The starting design was a nanobody modelled against ribonuclease P protein component 1 from Candidatus Woesearchaeota, with its CDR2, CDR3 and framework resting on a mostly beta-stranded face of the target.

Target sequence: MSCNMPLVEQLLRGELIGLHARVVSSRNSYNAGIEGRVVYETRNTLTIQHGGREKRIIKKNCVLEFEFKNRRVIIKGDWLVARPEERTKSRVKLVK

Starting nanobody: EVQLVESGGGLVQAGGSLRLSCVASGIDISNHTLAWYRQPPGNERDWVATILEGEPYYADSVKGRFTVSRDNAKNTLYLQMNSLEPEDTATYYCWDQDYDIWGQGTLVTVSS

Here is the predicted structure of the unmutated complex.
């Protein structure tokens, strides 16, 4: 793994399960403000543990803020779907 | 030396307007992801607006009232704040994600 890779690219190519995420902007206003630990991921969705409940967020059409390597990272949710070559999808769900 | 310096904060009455500036030095911000955050007294920094791939995005609480923009010739990020409310009172910070640097902040106080 290259340590010169930008932090954003490291996030986009890595495991998202276990990271803290916040939906900061979304076309679906019901998703704004959802925040918590990512517990599940599909090609098109993230599931976030929010206040004791699992909330499924469609990756497209949102802006996400992650805590990653003790830093703040803002990305488009679209990039988690639209990155054609390197995105590895993890389907491991955290056991609560 | 790489720096972001905010200015333009101050005391304003509710309904008023302010324009914040964030001048970058030592880097060219023209292709960067840039954001404004704010920290109300006694609270955590909260996201306000972002330029991401050249497109503006806004927190729901400021949509329609705030406009984020960038002037590449002046290497400056702006936040135009209209129709200010007391809830907008905070220290405003600019952030360059690509370099992971913050400015020192500029205080905005909105009085009723």
């Amino acid at each position: 793994m290259s340590c010169n890779m930008p932090l954003v690219e490291q996030l986009l190519r890595g495991e998202l399960i276990g990271l803290h995420a916040r939906v900061v902007s979304s076309r679906n206003s019901y998703n704004a403000g959802i925040e918590g630990r990512v517990v599940y991921e599909t090609r098109n969705t993230l599931t976030i543990q929010h206040g004791g409940r699992e909330k499924r967020i469609i990756k497209k059409n949102c802006v996400l803020e992650f805590e990653f390597k003790n830093r703040r990272v803002i990305i488009k949710g679209d990039w988690l779907v639209a990155r054609p070559e390197e995105r590895t999808k993890s389907r491991v769900k955290l056991v609560k | 030396e790489v720096q972001l310096v905010e200015s333009g904060g101050g005391l304003v009455q509710a309904g008023g307007s302010l324009r914040l500036s964030c001048v970058a030095s030592g880097i060219d911000i023209s292709n960067h992801t840039l954001a404004w955050y704010r920290q109300p007294p006694g609270n955590e920094r909260d996201w306000v607006a972002t330029i991401l791939e050249g497109e503006p995005y806004y927190a729901d609480s400021v949509k329609g009232r705030f406009t984020v923009s960038r002037d590449n010739a002046k290497n400056t990020l702006y936040l135009q704040m209209n129709s200010l409310e007391p809830e907008d009172t905070a220290t405003y910070y600019c952030w360059d994600q690509d370099y992971d640097i913050w400015g020192q902040g500029t205080l905005v106080t909105v009085s009723s």

Numbering is sequential along each chain, with no antibody scheme applied. In CDR2, Leu52 and Tyr57 lay against target Val63, and Glu53 formed a salt bridge with target Lys76. In CDR3, Trp95 and Gln97 covered the target strand from Arg72 to Ile74, while Asp100 paired with target Arg71. Framework Tyr37, Trp47 and Trp102 met target Glu65, Val24 and Arg72, respectively. All structures and rankings here come from computer prediction, and none was measured. Each design added mutations to the baseline, the best nanobody up to that point.

Leu52 to Ile, in CDR2, ranked better and became the baseline. Like leucine, isoleucine touched target Lys76 and Trp79, but it traded target Val63 for Ile75. Branching nearer the backbone probably fitted this largely hydrophobic patch better.

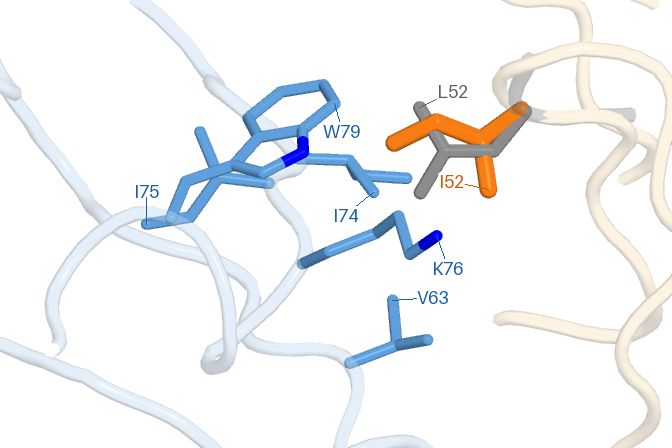
Leu52 to Ile near target Val63, Ile75, Lys76 and Trp79, with the old side chain gray, the new one orange and the target's residues blue. Each close-up shows one of several predicted models, with close polar atoms joined by dashes; only those that persist from model to model count as bonds in the text.

Tyr57 to Arg with Asp100 to Phe ranked far worse, and no reliable pose emerged. The pair removed an aromatic ring from target Val63 and an acid from target Arg71, while adding positive charge near an already basic surface. Either mutation could have been responsible.

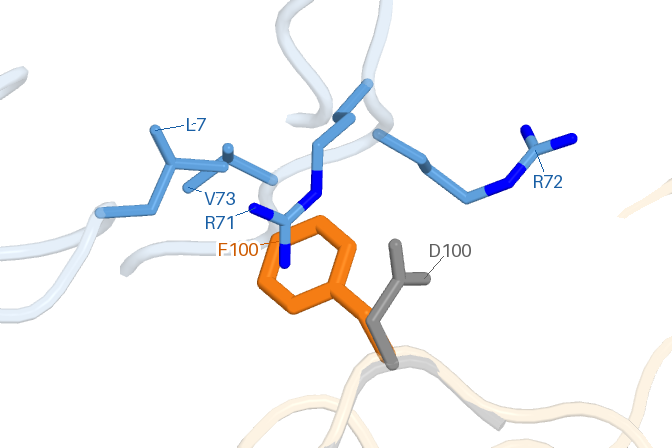
Asp100 to Phe, laid onto the earlier design's pose, near target Leu7, Arg71, Arg72 and Val73.

Combining Tyr58 to Phe in CDR2 with Asp100 to Ile gave a lower ranking. Position 58 only grazed the target with either ring. Ile100 touched target Leu7 and Arg71 but could not keep the salt bridge, and the nanobody's Trp95 and Trp102 came away from the target strand. Those losses apparently outweighed new polar contacts from framework Arg45 and Asp46.

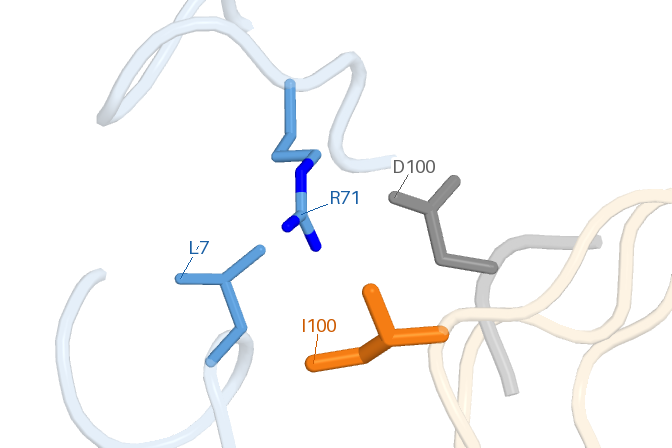
Asp100 to Ile beside target Leu7 and Arg71.

On its own, Trp95 to Val ranked far lower and left the binding mode uncertain. The indole had lain across target Arg72 and Ile74, and valine is probably too small to cover both.

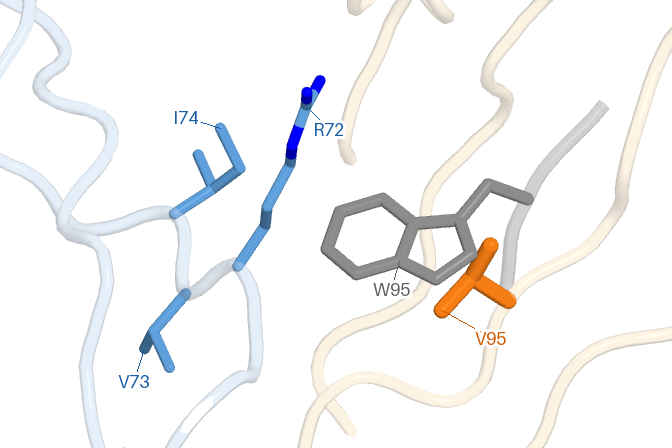
Trp95 to Val beside target Arg72, Val73 and Ile74.

The design with Tyr57 to Trp and Asp100 to Asn ranked higher, so both were carried forward. Where tyrosine had touched just target Val63, tryptophan also reached Ser25, Ser26, Arg27, Asn61 and Cys62. Asn100 replaced the salt bridge to target Arg71 with a hydrogen bond. Elsewhere, the nanobody's Asp46 paired with target Arg22, and its Tyr58 backbone bonded to target Ser25. The broader ring is a tempting explanation, but neither mutation was tested alone.

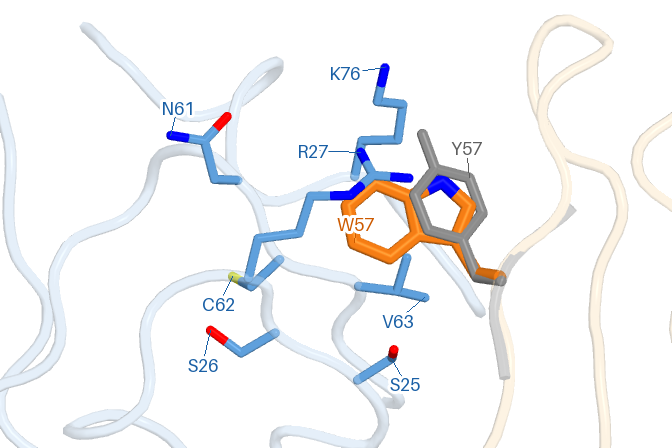
Tyr57 to Trp among target Ser25, Ser26, Arg27, Asn61, Cys62 and Val63.

Pro56 to Thr left the ranking about where it was and was not kept. Both residues merely brushed target Arg27, suggesting that this CDR2 position contributed little. The hydrogen bond from Asn100 to target Arg71 disappeared at no evident cost.

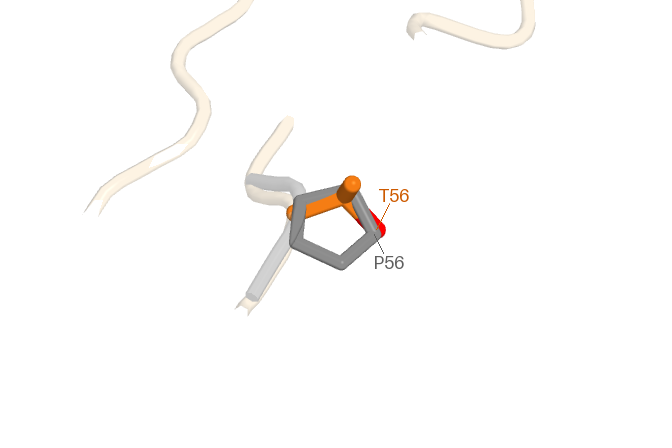
Pro56 to Thr, with no target residue close enough to be drawn.

Asp98 to Tyr, in CDR3, also ranked level with the baseline and was set aside. Aspartate had made no lasting contact, whereas tyrosine lay against Lys96 at the target's C-terminus. In CDR1, His32 also met that lysine and Thr33 hydrogen bonded to its backbone, while Asn100 lost its bond to target Arg71. Holding a possibly mobile chain end may be worth little in itself.

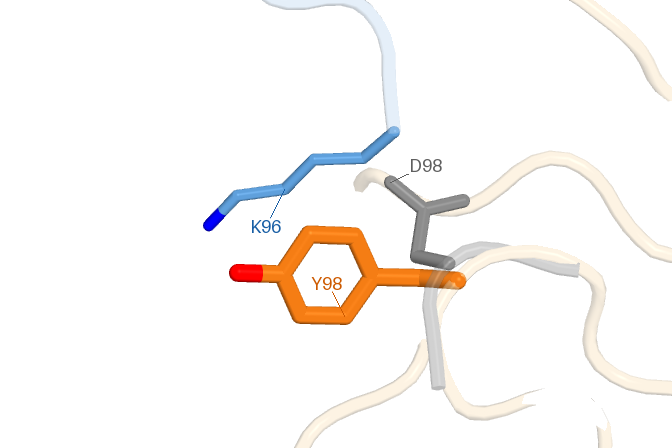
Asp98 to Tyr beside target Lys96.

Putting Pro56 to Thr and Asp98 to Tyr together made no real difference to the ranking, and the baseline stood. Thr56 still only skimmed target Arg27, the contacts with target Lys96 returned, and the Asn100 hydrogen bond was again absent.

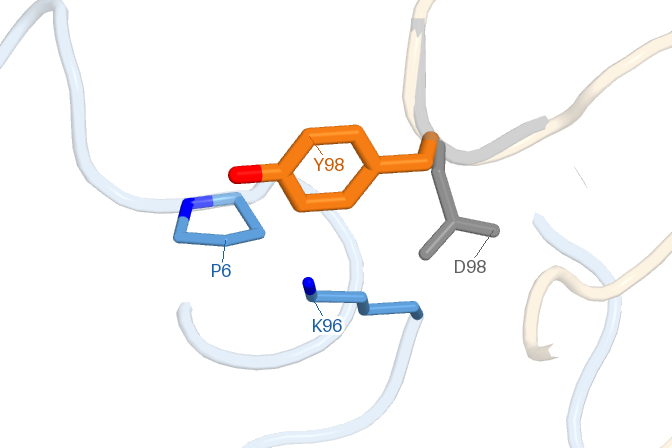
Asp98 to Tyr in the double mutant, near target Pro6 and Lys96.

Ile52 to Gln plus Tyr58 to Trp ranked much worse, with no convincing placement on the target. Glutamine put a polar amide where isoleucine had met target Ile75, Lys76 and Trp79, a plausible mismatch. Tyr58 had bonded to target Ser25 through its backbone, which tryptophan could also do, though the extra bulk may have interfered.

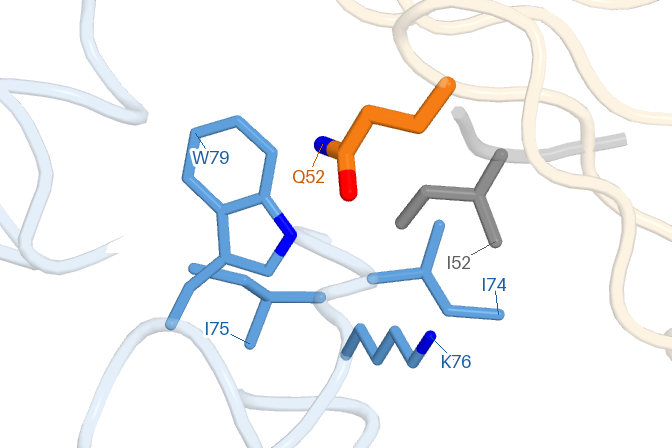
Ile52 to Gln near target Ile74, Ile75, Lys76 and Trp79.

Ala59 to Met in CDR2, together with Asp98 to Tyr, ranked better and became the new baseline. Tyr98, His32 and Thr33 engaged target Lys96 as before, while Tyr37 lost contact with target Ile74 and Asn100 lost its hydrogen bond. Since Tyr98 alone had been neutral, the gain seems to have needed Met59, by itself or in combination. The contacts don't explain why, as methionine hardly touched target Val24, just like alanine.

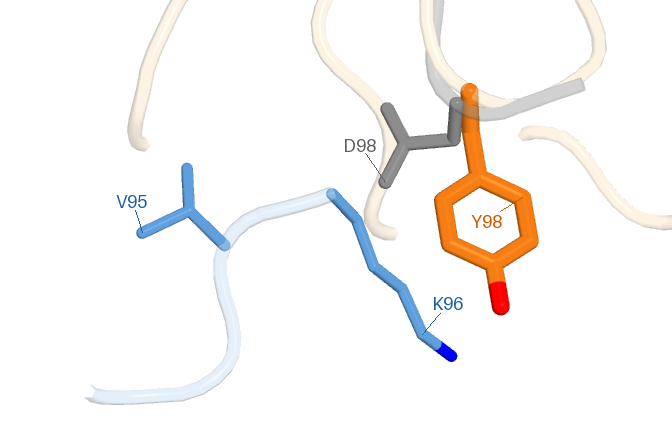
Asp98 to Tyr near target Val95 and Lys96.

A far lower ranking followed Gln97 to Tyr with Tyr98 to Asn, and the complex could not be modelled with confidence. Gln97 had fitted against target Val8 and Ile74 and hydrogen bonded to the Ile74 backbone, an arrangement a bulky ring would struggle to copy. The pair also removed the ring beside target Lys96, so the cause remains unassigned.

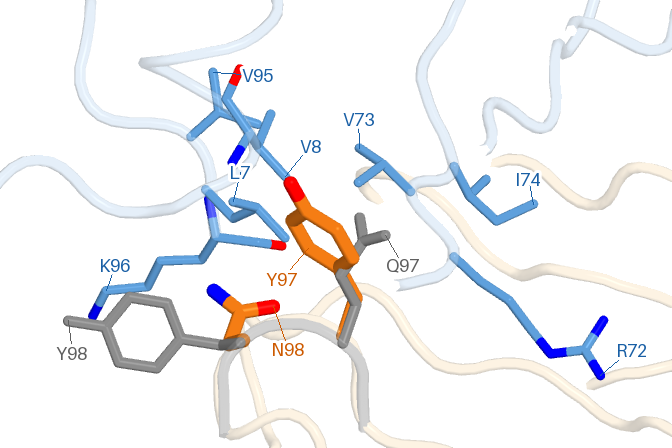
Gln97 to Tyr and Tyr98 to Asn, laid onto the earlier design's pose, near target Val8, Ile74 and Lys96.

Glu53 to Met with Trp95 to Tyr ranked worse. In the baseline, Glu53 formed salt bridges with target Lys76 and Lys93 and hydrogen bonded to target Trp79. Methionine kept only nonpolar contact with Trp79. Tyr95 lost target Ile74 and scarcely reached Arg72, which the nanobody's Trp102 also left. Gains at Tyr37, Arg45 and Gln97 evidently did not compensate.

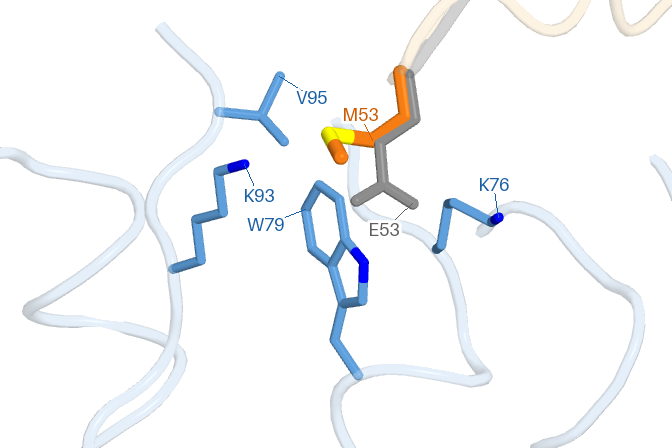
Glu53 to Met near target Lys76, Trp79, Lys93 and Val95.

Glu53 to Leu and Trp57 to Ala together ranked far below the baseline. Leucine touched target Trp79 and Val95 but offered the lysines no charge. Alanine gave up the broad tryptophan footprint, only grazing target Ser25 and Val63, and Ile52 slipped off target Ile75. Both mutations probably cost something.

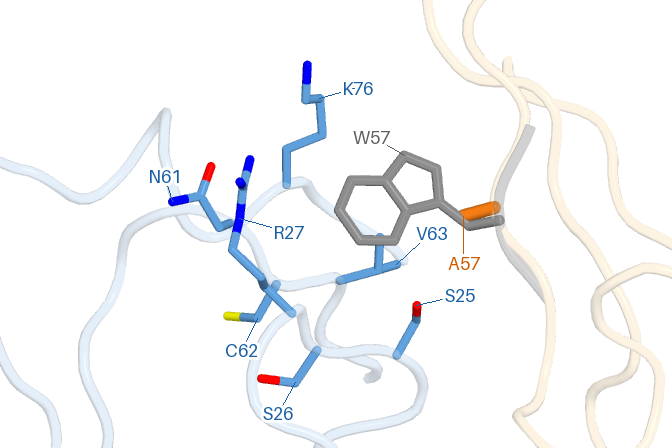
Trp57 to Ala near target Ser25, Ser26, Arg27, Asn61, Cys62 and Val63.

With His32 to Asn and Tyr58 to Ser, the ranking was essentially unchanged, and neither was adopted. Asn32 still touched target Lys96, and Ser58 kept the bond to target Ser25. That bond uses the nanobody's backbone, which likely explains why the ring was dispensable.

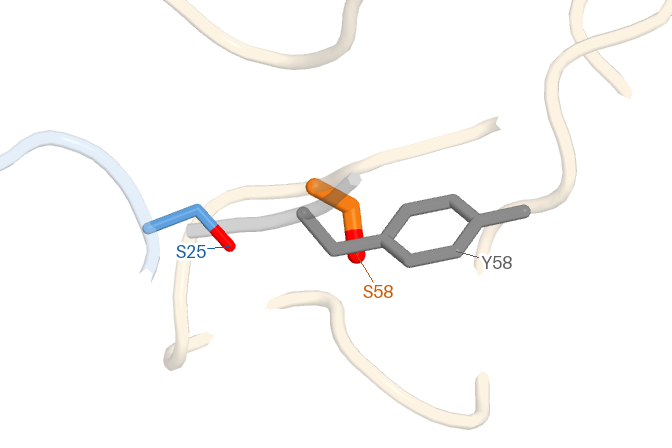
Tyr58 to Ser beside target Ser25.

Glu53 to Pro with Tyr98 to Arg ranked much lower. Neither new residue held a stable contact, and His32 and Thr33 let go of target Lys96. Proline removed the acid serving target Lys76 and Lys93 and may have distorted CDR2, while arginine may have been repelled by target Lys96.

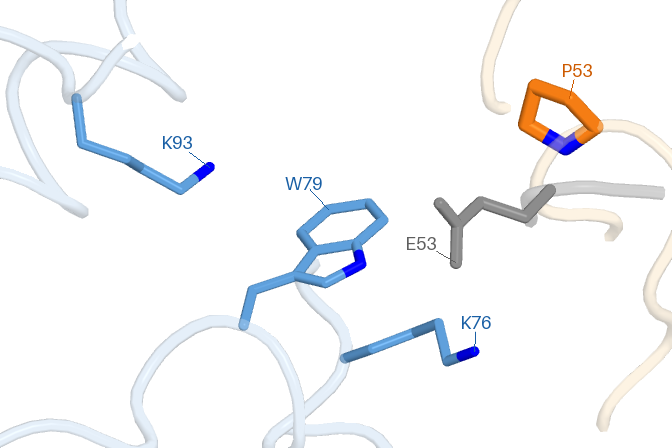
Glu53 to Pro near target Lys76, Trp79 and Lys93.

The pairing of Thr33 to Trp and Glu53 to Asp ranked far worse. Trp33 gave up the hydrogen bonds to target Lys96 and settled against target Ile74, Ile75 and Trp79, while Ile52 shifted from target Ile75 to Val63. Asp53 kept the negative charge but made only glancing contact with target Lys76 and Trp79. It may have been too short, or the new indole may have pushed it away.

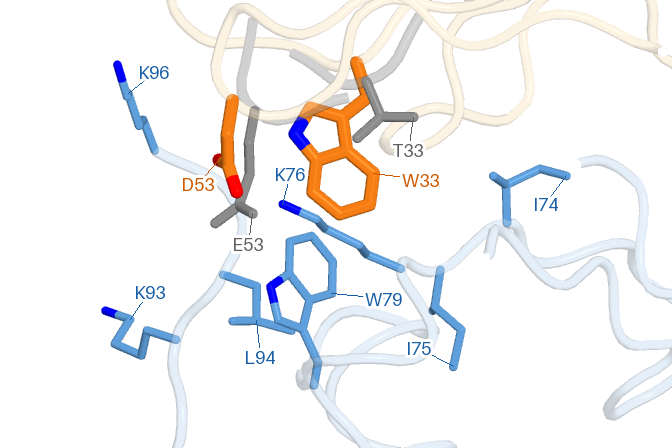
Thr33 to Trp and Glu53 to Asp near target Ile74, Ile75, Lys76, Trp79, Lys93 and Lys96.

Trp57 to Ile with Asn100 to Arg also ranked far lower, yielding no dependable pose. Isoleucine probably could not span the surface that the indole had covered, and arginine brought a like charge to target Arg71. Their effects could not be separated.

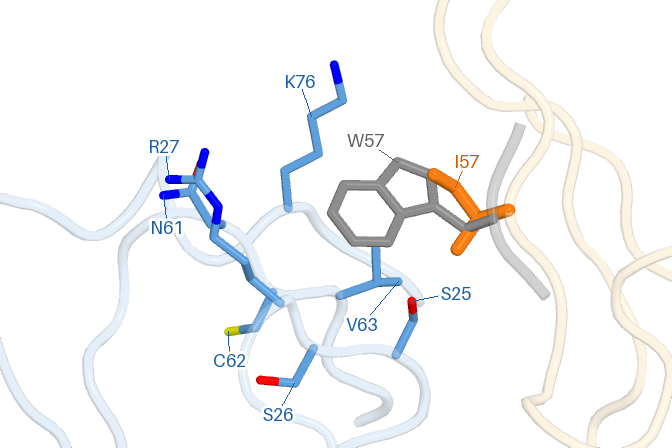
Trp57 to Ile near target Ser25, Arg27, Asn61 and Val63.

The best design overall carried Leu52 to Ile, Tyr57 to Trp, Ala59 to Met, Asp98 to Tyr and Asp100 to Asn. It ranked far better than the start, and its interface was predicted with confidence.

Final nanobody: EVQLVESGGGLVQAGGSLRLSCVASGIDISNHTLAWYRQPPGNERDWVATIIEGEPWYMDSVKGRFTVSRDNAKNTLYLQMNSLEPEDTATYYCWDQYYNIWGQGTLVTVSS

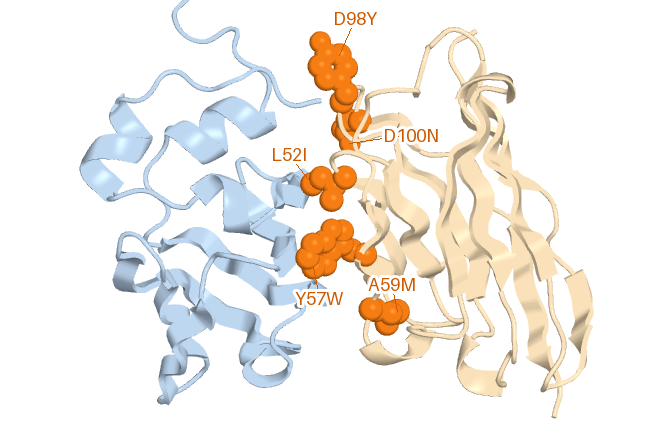
The final complex, with the target pale blue, the nanobody pale orange and side chains that differ from the start as orange spheres.

For this target, the predictions favor broad hydrophobic side chains on the strands, with acids facing the surrounding basic residues. That means Trp95 over target Arg72 and Ile74, Ile52 against target Ile75 and Trp79, and Trp57 spanning target Ser25 to Arg27 and Asn61 to Val63. Gln97 supplies a hydrogen bond to the target's Ile74 backbone. Glu53 reaches target Lys76 and Lys93, supported by Asp46 at target Arg22 and Glu55 at target Arg27 and Lys76. Position 100 did best with a small polar residue beside target Arg71. Met59 with Tyr98 was favored for unclear reasons, and positions 32, 56 and 58 tolerated some change.

The predictions argue against shrinking Trp95 or Trp57, replacing Glu53, making position 52 polar, adding bulk at 33 or 97, or pointing arginine at this basic face. Of those warnings, only the one for Trp95 rests on a mutation tested alone.